The target is YmcA, a cell fate regulator from the Bacillaceae, with the sequence: MAKFTREEIIRRTEELAKMIAETEEVEFYKRAEQQINNNKKVNEKIAQIKKLQKQAVNLQHYGKYAALKDTENKINQLQQEIDELPIVDEFKQSQNEVNDILQMVTKTIAANVANELEEKTHKN

The starting design is a minibinder of 66 residues: MKKTTVEEWFELLAENLKMKIKRLMKEKGLKGIEGIIEAAKEIQKENPSFNFPALLAYVFYLFAND

The predicted pose of the binder on its target:
Amino acid sequence: MAKFTREEIIRRTEELAKMIAETEEVEFYKRAEQQINNNKKVNEKIAQIKKLQKQAVNLQHYGKYAALKDTENKINQLQQEIDELPIVDEFKQSQNEVNDILQMVTKTIAANVANELEEKTHKN
Amino acid sequence: MKKTTVEEWFELLAENLKMKIKRLMKEKGLKGIEGIIEAAKEIQKENPSFNFPALLAYVFYLFAND
């Protein structure tokens, strides 16, 4: 019996990824992401951060470190204002749920591979 | 092709993190990959963010493409 090829393993992994993409958790993530992408308050704050980030790059290039720190503080404040929005809390929750699934899958694969290696070693 | 707001937000968070890491490394004389990790841990303690491991992975990508 020939061993499985890397291509066969990758193909099976792609099938698993499709199954994960069709879970309720990933559907919730996609809807929460859509809500963020359509939110005018978030879009306006992101545009402000983008402008400030361009200023920060220039200040760093010209060695204006005191002004750079002030600009970074303004960026941090805007990021905090985004983090305080309820729609962002929903997005963070959705991302945690998807991450939990991915961690569970990864842990299960690793544990079962480790068990197979131990069983082969003990069986001589 | 136009990036979504979530994609732009993630990239801006990563660029900001990269800038903070560079500044902290210069201030503390930190170098290399170990220096980046040490600076990132200190920043995370002061400013916890969601999905920090993914942000840091992208920051390593940004450093490698400087």
């Amino acid at each position: 019996m020939a061993k499985f090829t890397r291509e066969e393993i990758i193909r099976r992994t792609e099938e698993l990824a499709k199954m994960i993409a069709e879970t309720e958790e990933v559907e919730f993530y996609k809807r929460a992401e859509q809500q963020i992408n359509n939110n005018k308050k978030v879009n306006e704050k992101i545009a402000q951060i983008k402008k400030l980030q361009k200023q920060a790059v220039n200040l760093q290039h010209y060695g204006k470190y005191a002004a750079l720190k002030d600009t970074e503080n303004k960026i941090n404040q805007l990021q905090q204002e985004i983090d305080e929005l309820p729609i962002v809390d929903e997005f963070k929750q959705s991302q945690n749920e998807v991450n939990d699934i991915l961690q569970m899958v990864t842990k299960t694969i690793a544990a079962n591979v480790a068990n197979e290696l131990e069983e082969k070693t003990h069986k001589n | 092709m136009k990036k979504t707001t979530v994609e732009e937000w993630f990239e801006l968070l990563a660029e900001n993190l990269k800038m903070k890491i560079k500044r902290l490394m210069k201030e503390k004389g930190l170098k290399g990959i170990e220096g980046i990790i040490e600076a990132a841990k200190e920043i995370q303690k002061e400013n916890p963010s969601f999905n920090f491991p993914a942000l840091l992975a992208y920051v390593f990508y940004l450093f490698a493409n400087d």

The site is a helical surface on which hydrophobic target residues, including I46, I49, I82, V88 and F91, lie among polar and charged ones. The binder meets it mainly through helix 1, joined by the loops around T4 and F50. All structures and changes in binding described here are computed, not measured. Each trial mutates the parent, meaning the best design so far, and is compared with it.

In trial 1, adding L13I+M19S+K26R to the binder should make binding weaker. The binder's M19 packs against target A56 and L68, whereas the short, polar S19 hydrogen bonds to target E72 instead. I13 keeps little of the leucine's contact with target Q79, and R26 settles against target Y65. Lost hydrophobic packing may outweigh the new contacts, but the three effects cannot be separated.

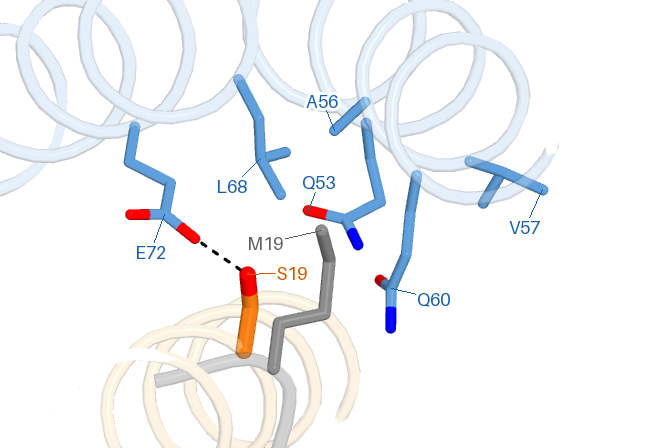
M19S near target A56, L68 and E72, with the old side chain in gray, the new one in orange and target residues in blue. Throughout, dashed lines are the polar contacts of just the one model drawn; a bond that most other predictions lack is treated as absent in the text.

For trial 2, our model suggests that T4V+E15D+M19A greatly hinders recognition of the target. No reliable bound arrangement emerges. In the parent, T4 rests on target N37 and E15 only grazes target Q53. Alanine at position 19 removes most of the side chain that reaches target A56 and L68, a plausible cost, though it again comes with other mutations.

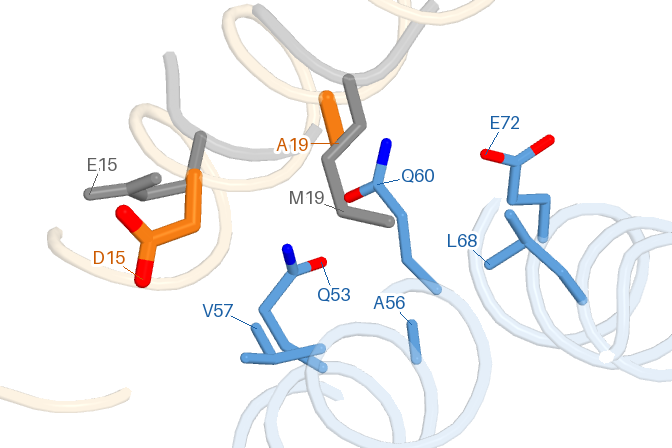
M19A and E15D laid onto the parent's pose, near target Q53, A56 and L68.

With E15A+K20R+N51T introduced in trial 3, the predicted affinity holds about steady. R20 packs on target E72, where the lysine only brushed target N76. A15 stays marginal to target Q53, and T51 loses a faint contact with target Q95. These look like peripheral exchanges, and the parent is retained.

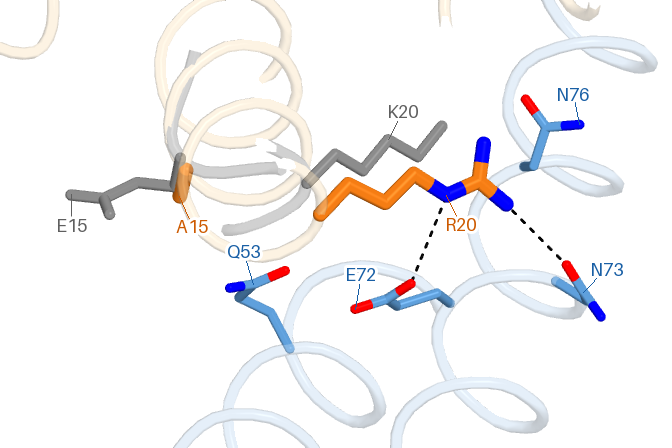
K20R and E15A with target Q53, E72 and N76.

In trial 4, the binder carrying T5S+V6N+L12V is predicted to underperform the parent by a wide margin, and it cannot be placed on the target with confidence. The parent's T5 hydrogen bonds to target N37 and N43, V6 packs on target E33, I36 and F91, and L12 lies against target I49, K50 and Q53. Each replacement is smaller or more polar, so together they probably strip away too much nonpolar contact.

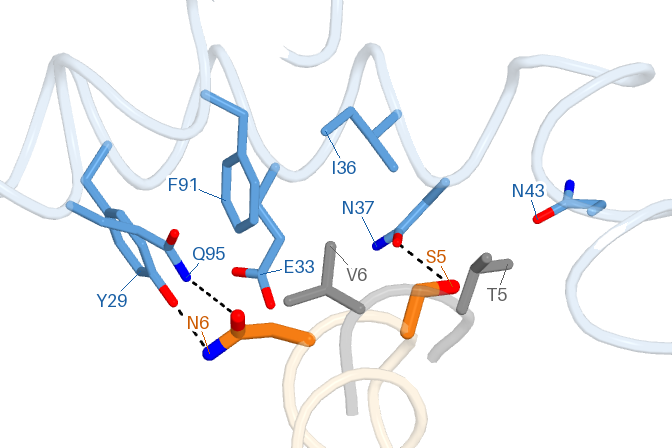
V6N and T5S with target E33, I36, N37, N43 and F91.

In trial 5, the computed affinity of the N16Q variant comes out about even with the parent's. The binder's N16 sits loosely among target Q53, I75, N76 and Q79, and the longer glutamine reaches Q79 with a hydrogen bond. Such a bond may gain little because both amides give up bonds to water to form it.

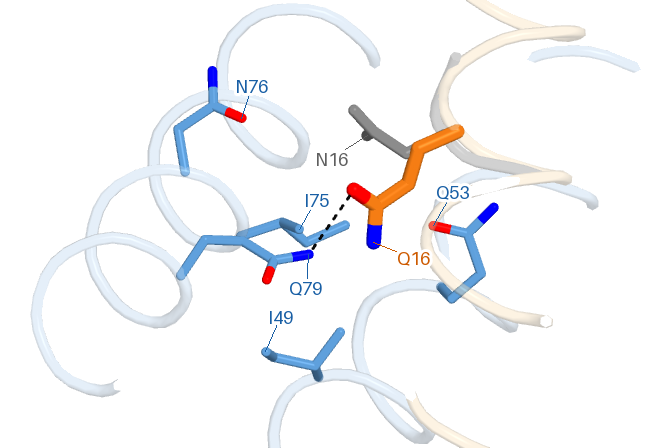
N16Q among target Q53, I75, N76 and Q79.

Making the F50M mutation in trial 6 should leave binding much the same. The phenylalanine in this binder loop packs on target F91, K92 and Q95, while methionine merely skims target Q79. The ring's contacts appear dispensable, however substantial they look.

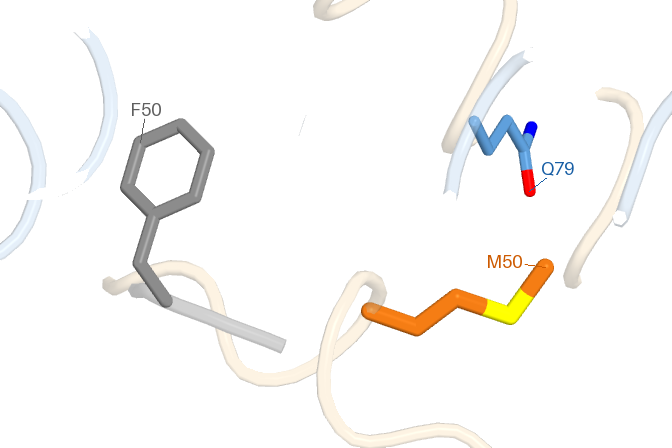
F50M near target Q79, with the parent laid onto the new pose.

The model suggests that V6Y, in trial 7, hinders recognition of the target. Tyrosine keeps the backbone hydrogen bond to target N37 and the packing on E33 and F91, and adds a hydrogen bond to target Q95. However, it loses target I36. Compact valine seems to fit this hydrophobic spot in a way that extra polar contacts cannot replace.

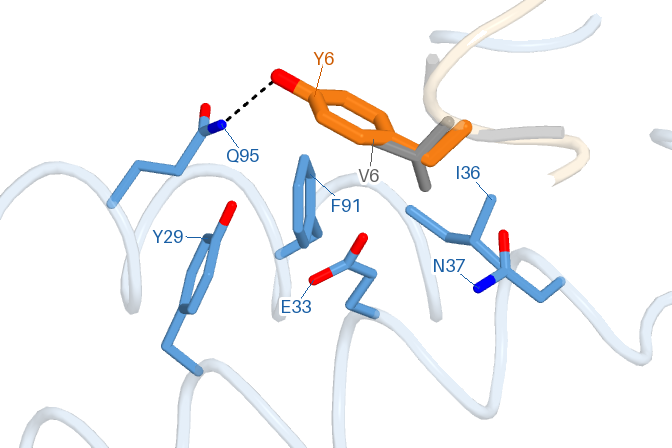
V6Y with target E33, I36, N37, F91 and Q95.

With L12M+N16Q+F50D in trial 8, the modelled affinity is essentially unchanged. M12 keeps target I49 and K50 and trades Q53 for I46, so a flexible hydrophobic chain can apparently stand in for leucine. Q16 again bonds to target Q79. D50 retains only a trace of contact with target K92, further evidence that the binder can spare this ring.

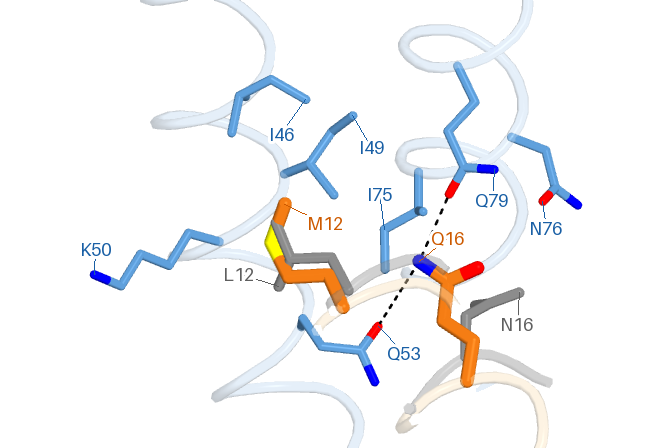
L12M and N16Q with target I46, I49, K50, Q53 and Q79.

The trial 9 binder, carrying L12W+K20A+R23N, is expected to fall far short of the parent, and no dependable complex is found. Tryptophan may be too bulky for the space L12 fills beside target I49, K50 and Q53. N23 also lacks the charge for the arginine's salt bridge to target E72, while A20 replaces a lysine with little contact. No single cause is isolated.

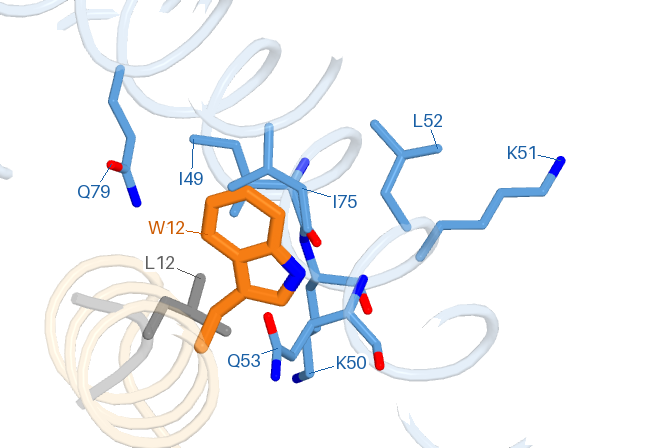
L12W laid onto the parent's pose, near target I49, K50 and Q53.

In trial 10, the predicted affinity of the W9V variant comes out far behind, with no convincing bound pose. The binder's W9 spreads its indole ring across target I46, I82, V88 and F91. Valine is hydrophobic too, but presumably much too small to span this patch. Because the mutation is made alone, it marks W9 as an anchor.

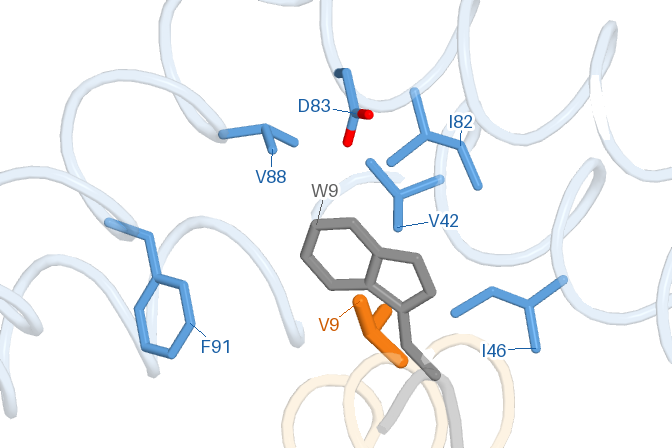
W9V with target I46, I82, V88 and F91.

Adding K26L in trial 11 should make no real difference to binding. Lysine and leucine alike make only glancing contact with target Y65, so the charge at this edge of the binder seems to matter little.

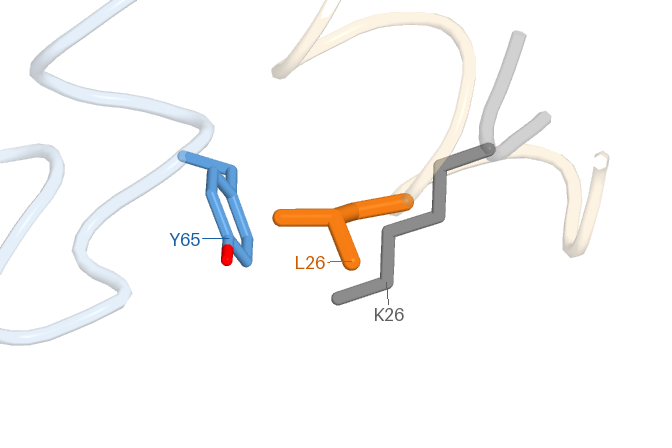
K26L beside target Y65.

In trial 12, the model suggests that T5I has little effect on recognition. Isoleucine cannot make threonine's side-chain hydrogen bond to target N43, but it preserves the packing on target N37 and N43 and the backbone bond to N37. The branched shape they share may count for more than the hydroxyl.

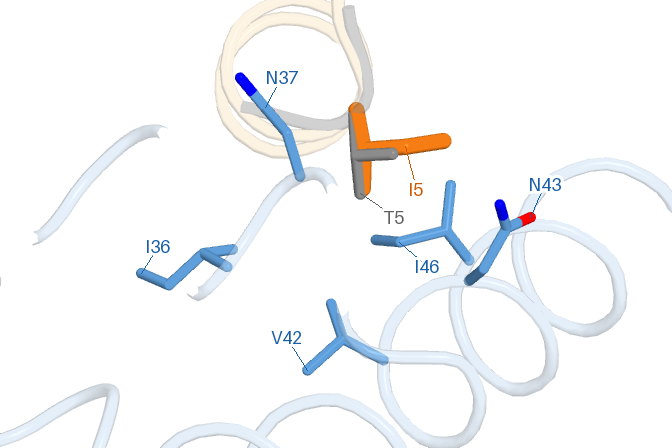
T5I with target N37 and N43.

With L13W introduced in trial 13, the computed affinity stays about level. Leucine packs against target Q79, which the larger tryptophan scarcely reaches. This binder position appears to tolerate bulk without putting it to use.

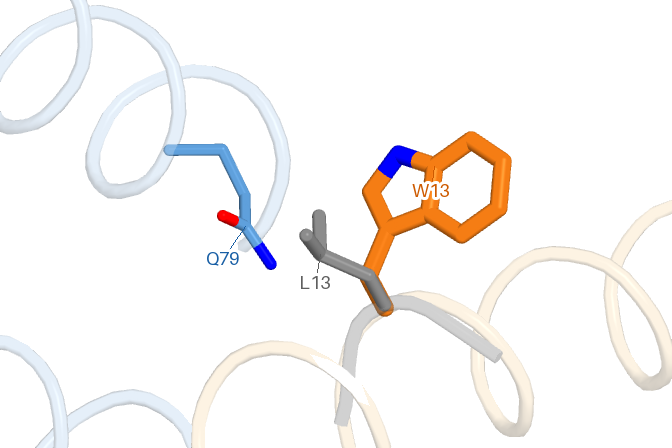
L13W beside target Q79.

In trial 14, the binder carrying E34D+A54N+Y61E is predicted to outperform the parent. Position 34 lies in binder helix 2, and 54 and 61 in helix 3. None holds a steady contact with the target before or after, so direct contacts do not explain the gain. An effect on the binder's fold or placement is possible. All three mutations pass into the new parent.

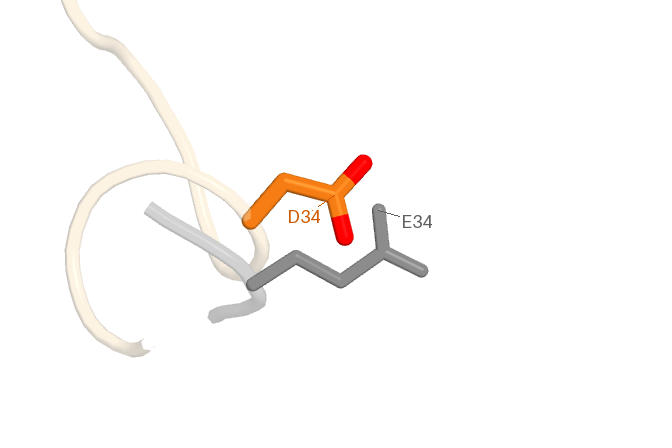
E34D, with the earlier binder laid onto the new pose and no target residue close enough to draw.

In trial 15, the predicted affinity of the K20F variant comes out ahead of this new parent's. Lysine only grazes target E72 and N76, whereas phenylalanine packs on both and on target I75. Hydrogen bonds also appear elsewhere, including one from binder N16 to target Q79, although binder F10 leaves target F91. Arginine at 20 reached E72 in trial 3 without a net gain, so the broad nonpolar ring is probably what helps. K20F is carried forward.

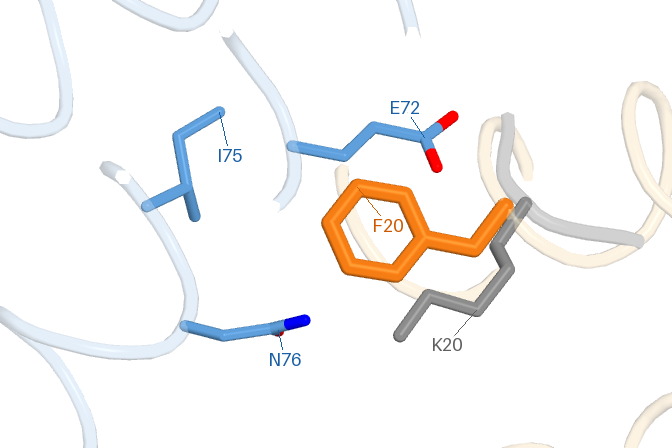
K20F with target E72, I75 and N76.

Adding E8D+F20L+R23Y in trial 16 should make binding much weaker, and the model no longer settles on a trustworthy complex. Aspartate shortens the side chain that forms a salt bridge with target K50, leucine removes the ring lying on target E72, I75 and N76, and tyrosine cannot replace the arginine's charge pairing with E72. Any of these could contribute.

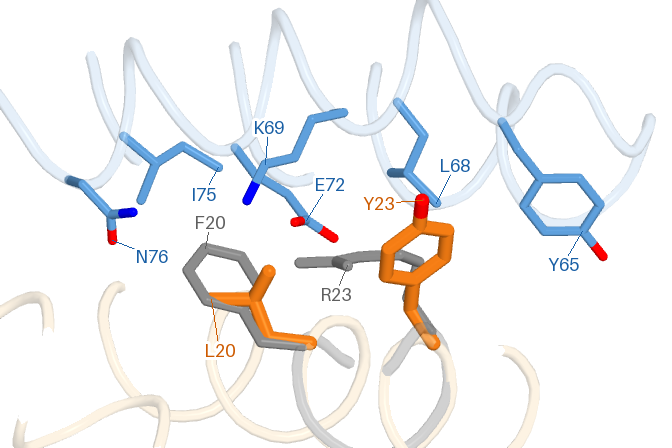
R23Y and F20L laid onto the parent's pose, near target L68, E72, I75 and N76.

For trial 17, the model suggests that N51P severely hinders recognition. Neither residue at this binder loop position makes lasting contact with the target. Yet binder T5, N16 and N47 lose interactions with target N37, Q79 and N76, respectively, even as F10 regains target F91. Threonine was tolerated here in trial 3, so proline's constrained backbone may reshape the loop and shift the binder.

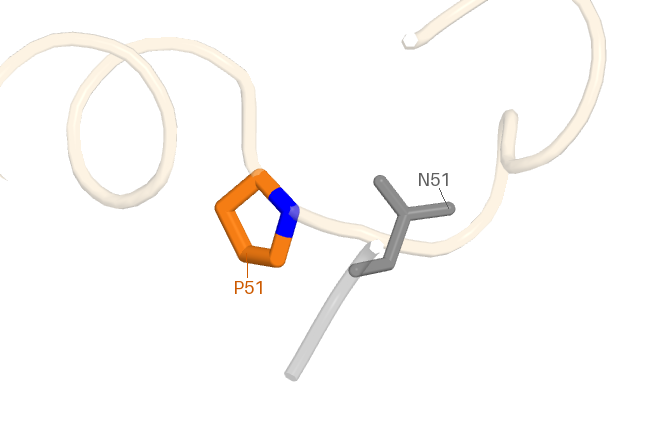
N51P, with the parent laid onto the new pose and no target residue near enough to draw.

With N16M introduced in trial 18, the predicted affinity rises. Methionine gives up the hydrogen bond to target Q79 and packs on target I49 and Q53. Elsewhere, binder F10, R23 and P53 gain contacts with target F91, Q60 and N99, while the salt bridge from binder E8 to target K50 and some of T5's hold on target N37 are lost. Since the similarly long glutamine brought no gain in an earlier parent, nonpolar character is the likely advantage. N16M is kept.

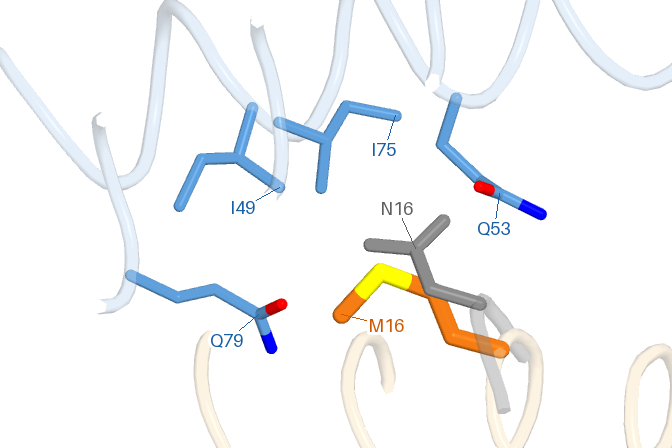
N16M with target I49, Q53, I75 and Q79.

The best design overall carries N16M+K20F+E34D+A54N+Y61E. It is predicted to bind far better than the starting design, with a confidently modelled interface, and its sequence is: MKKTTVEEWFELLAEMLKMFIKRLMKEKGLKGIDGIIEAAKEIQKENPSFNFPNLLAYVFELFAND

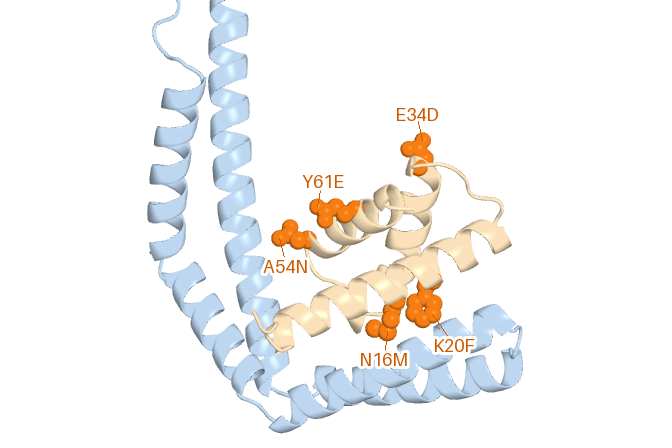
The final complex, with the target in pale blue, the binder in pale orange and side chains that differ from the start as orange spheres.

The predictions favor a binder that lays well-fitted hydrophobic side chains along helix 1. They call for a large aromatic at position 9 over target I46, I82, V88 and F91, a compact nonpolar residue at 6 against target I36, methionine at 16 by target I49 and Q53, and phenylalanine at 20 by target E72. On less direct evidence, from combined mutations, they favor leucine or methionine at 12, methionine at 19, and arginine at 23 to pair with target E72. Backbone hydrogen bonds from binder positions 5 and 6 to target N37 persist in the final design.

Binder positions 5, 13, 26 and 50 allow some latitude, and D34, N54 and E61 are favored as a set despite lying off the interface. The changes to avoid, by these predictions, are shrinking W9, putting tyrosine at 6 or proline at 51, and trading close nonpolar packing for an exposed hydrogen bond.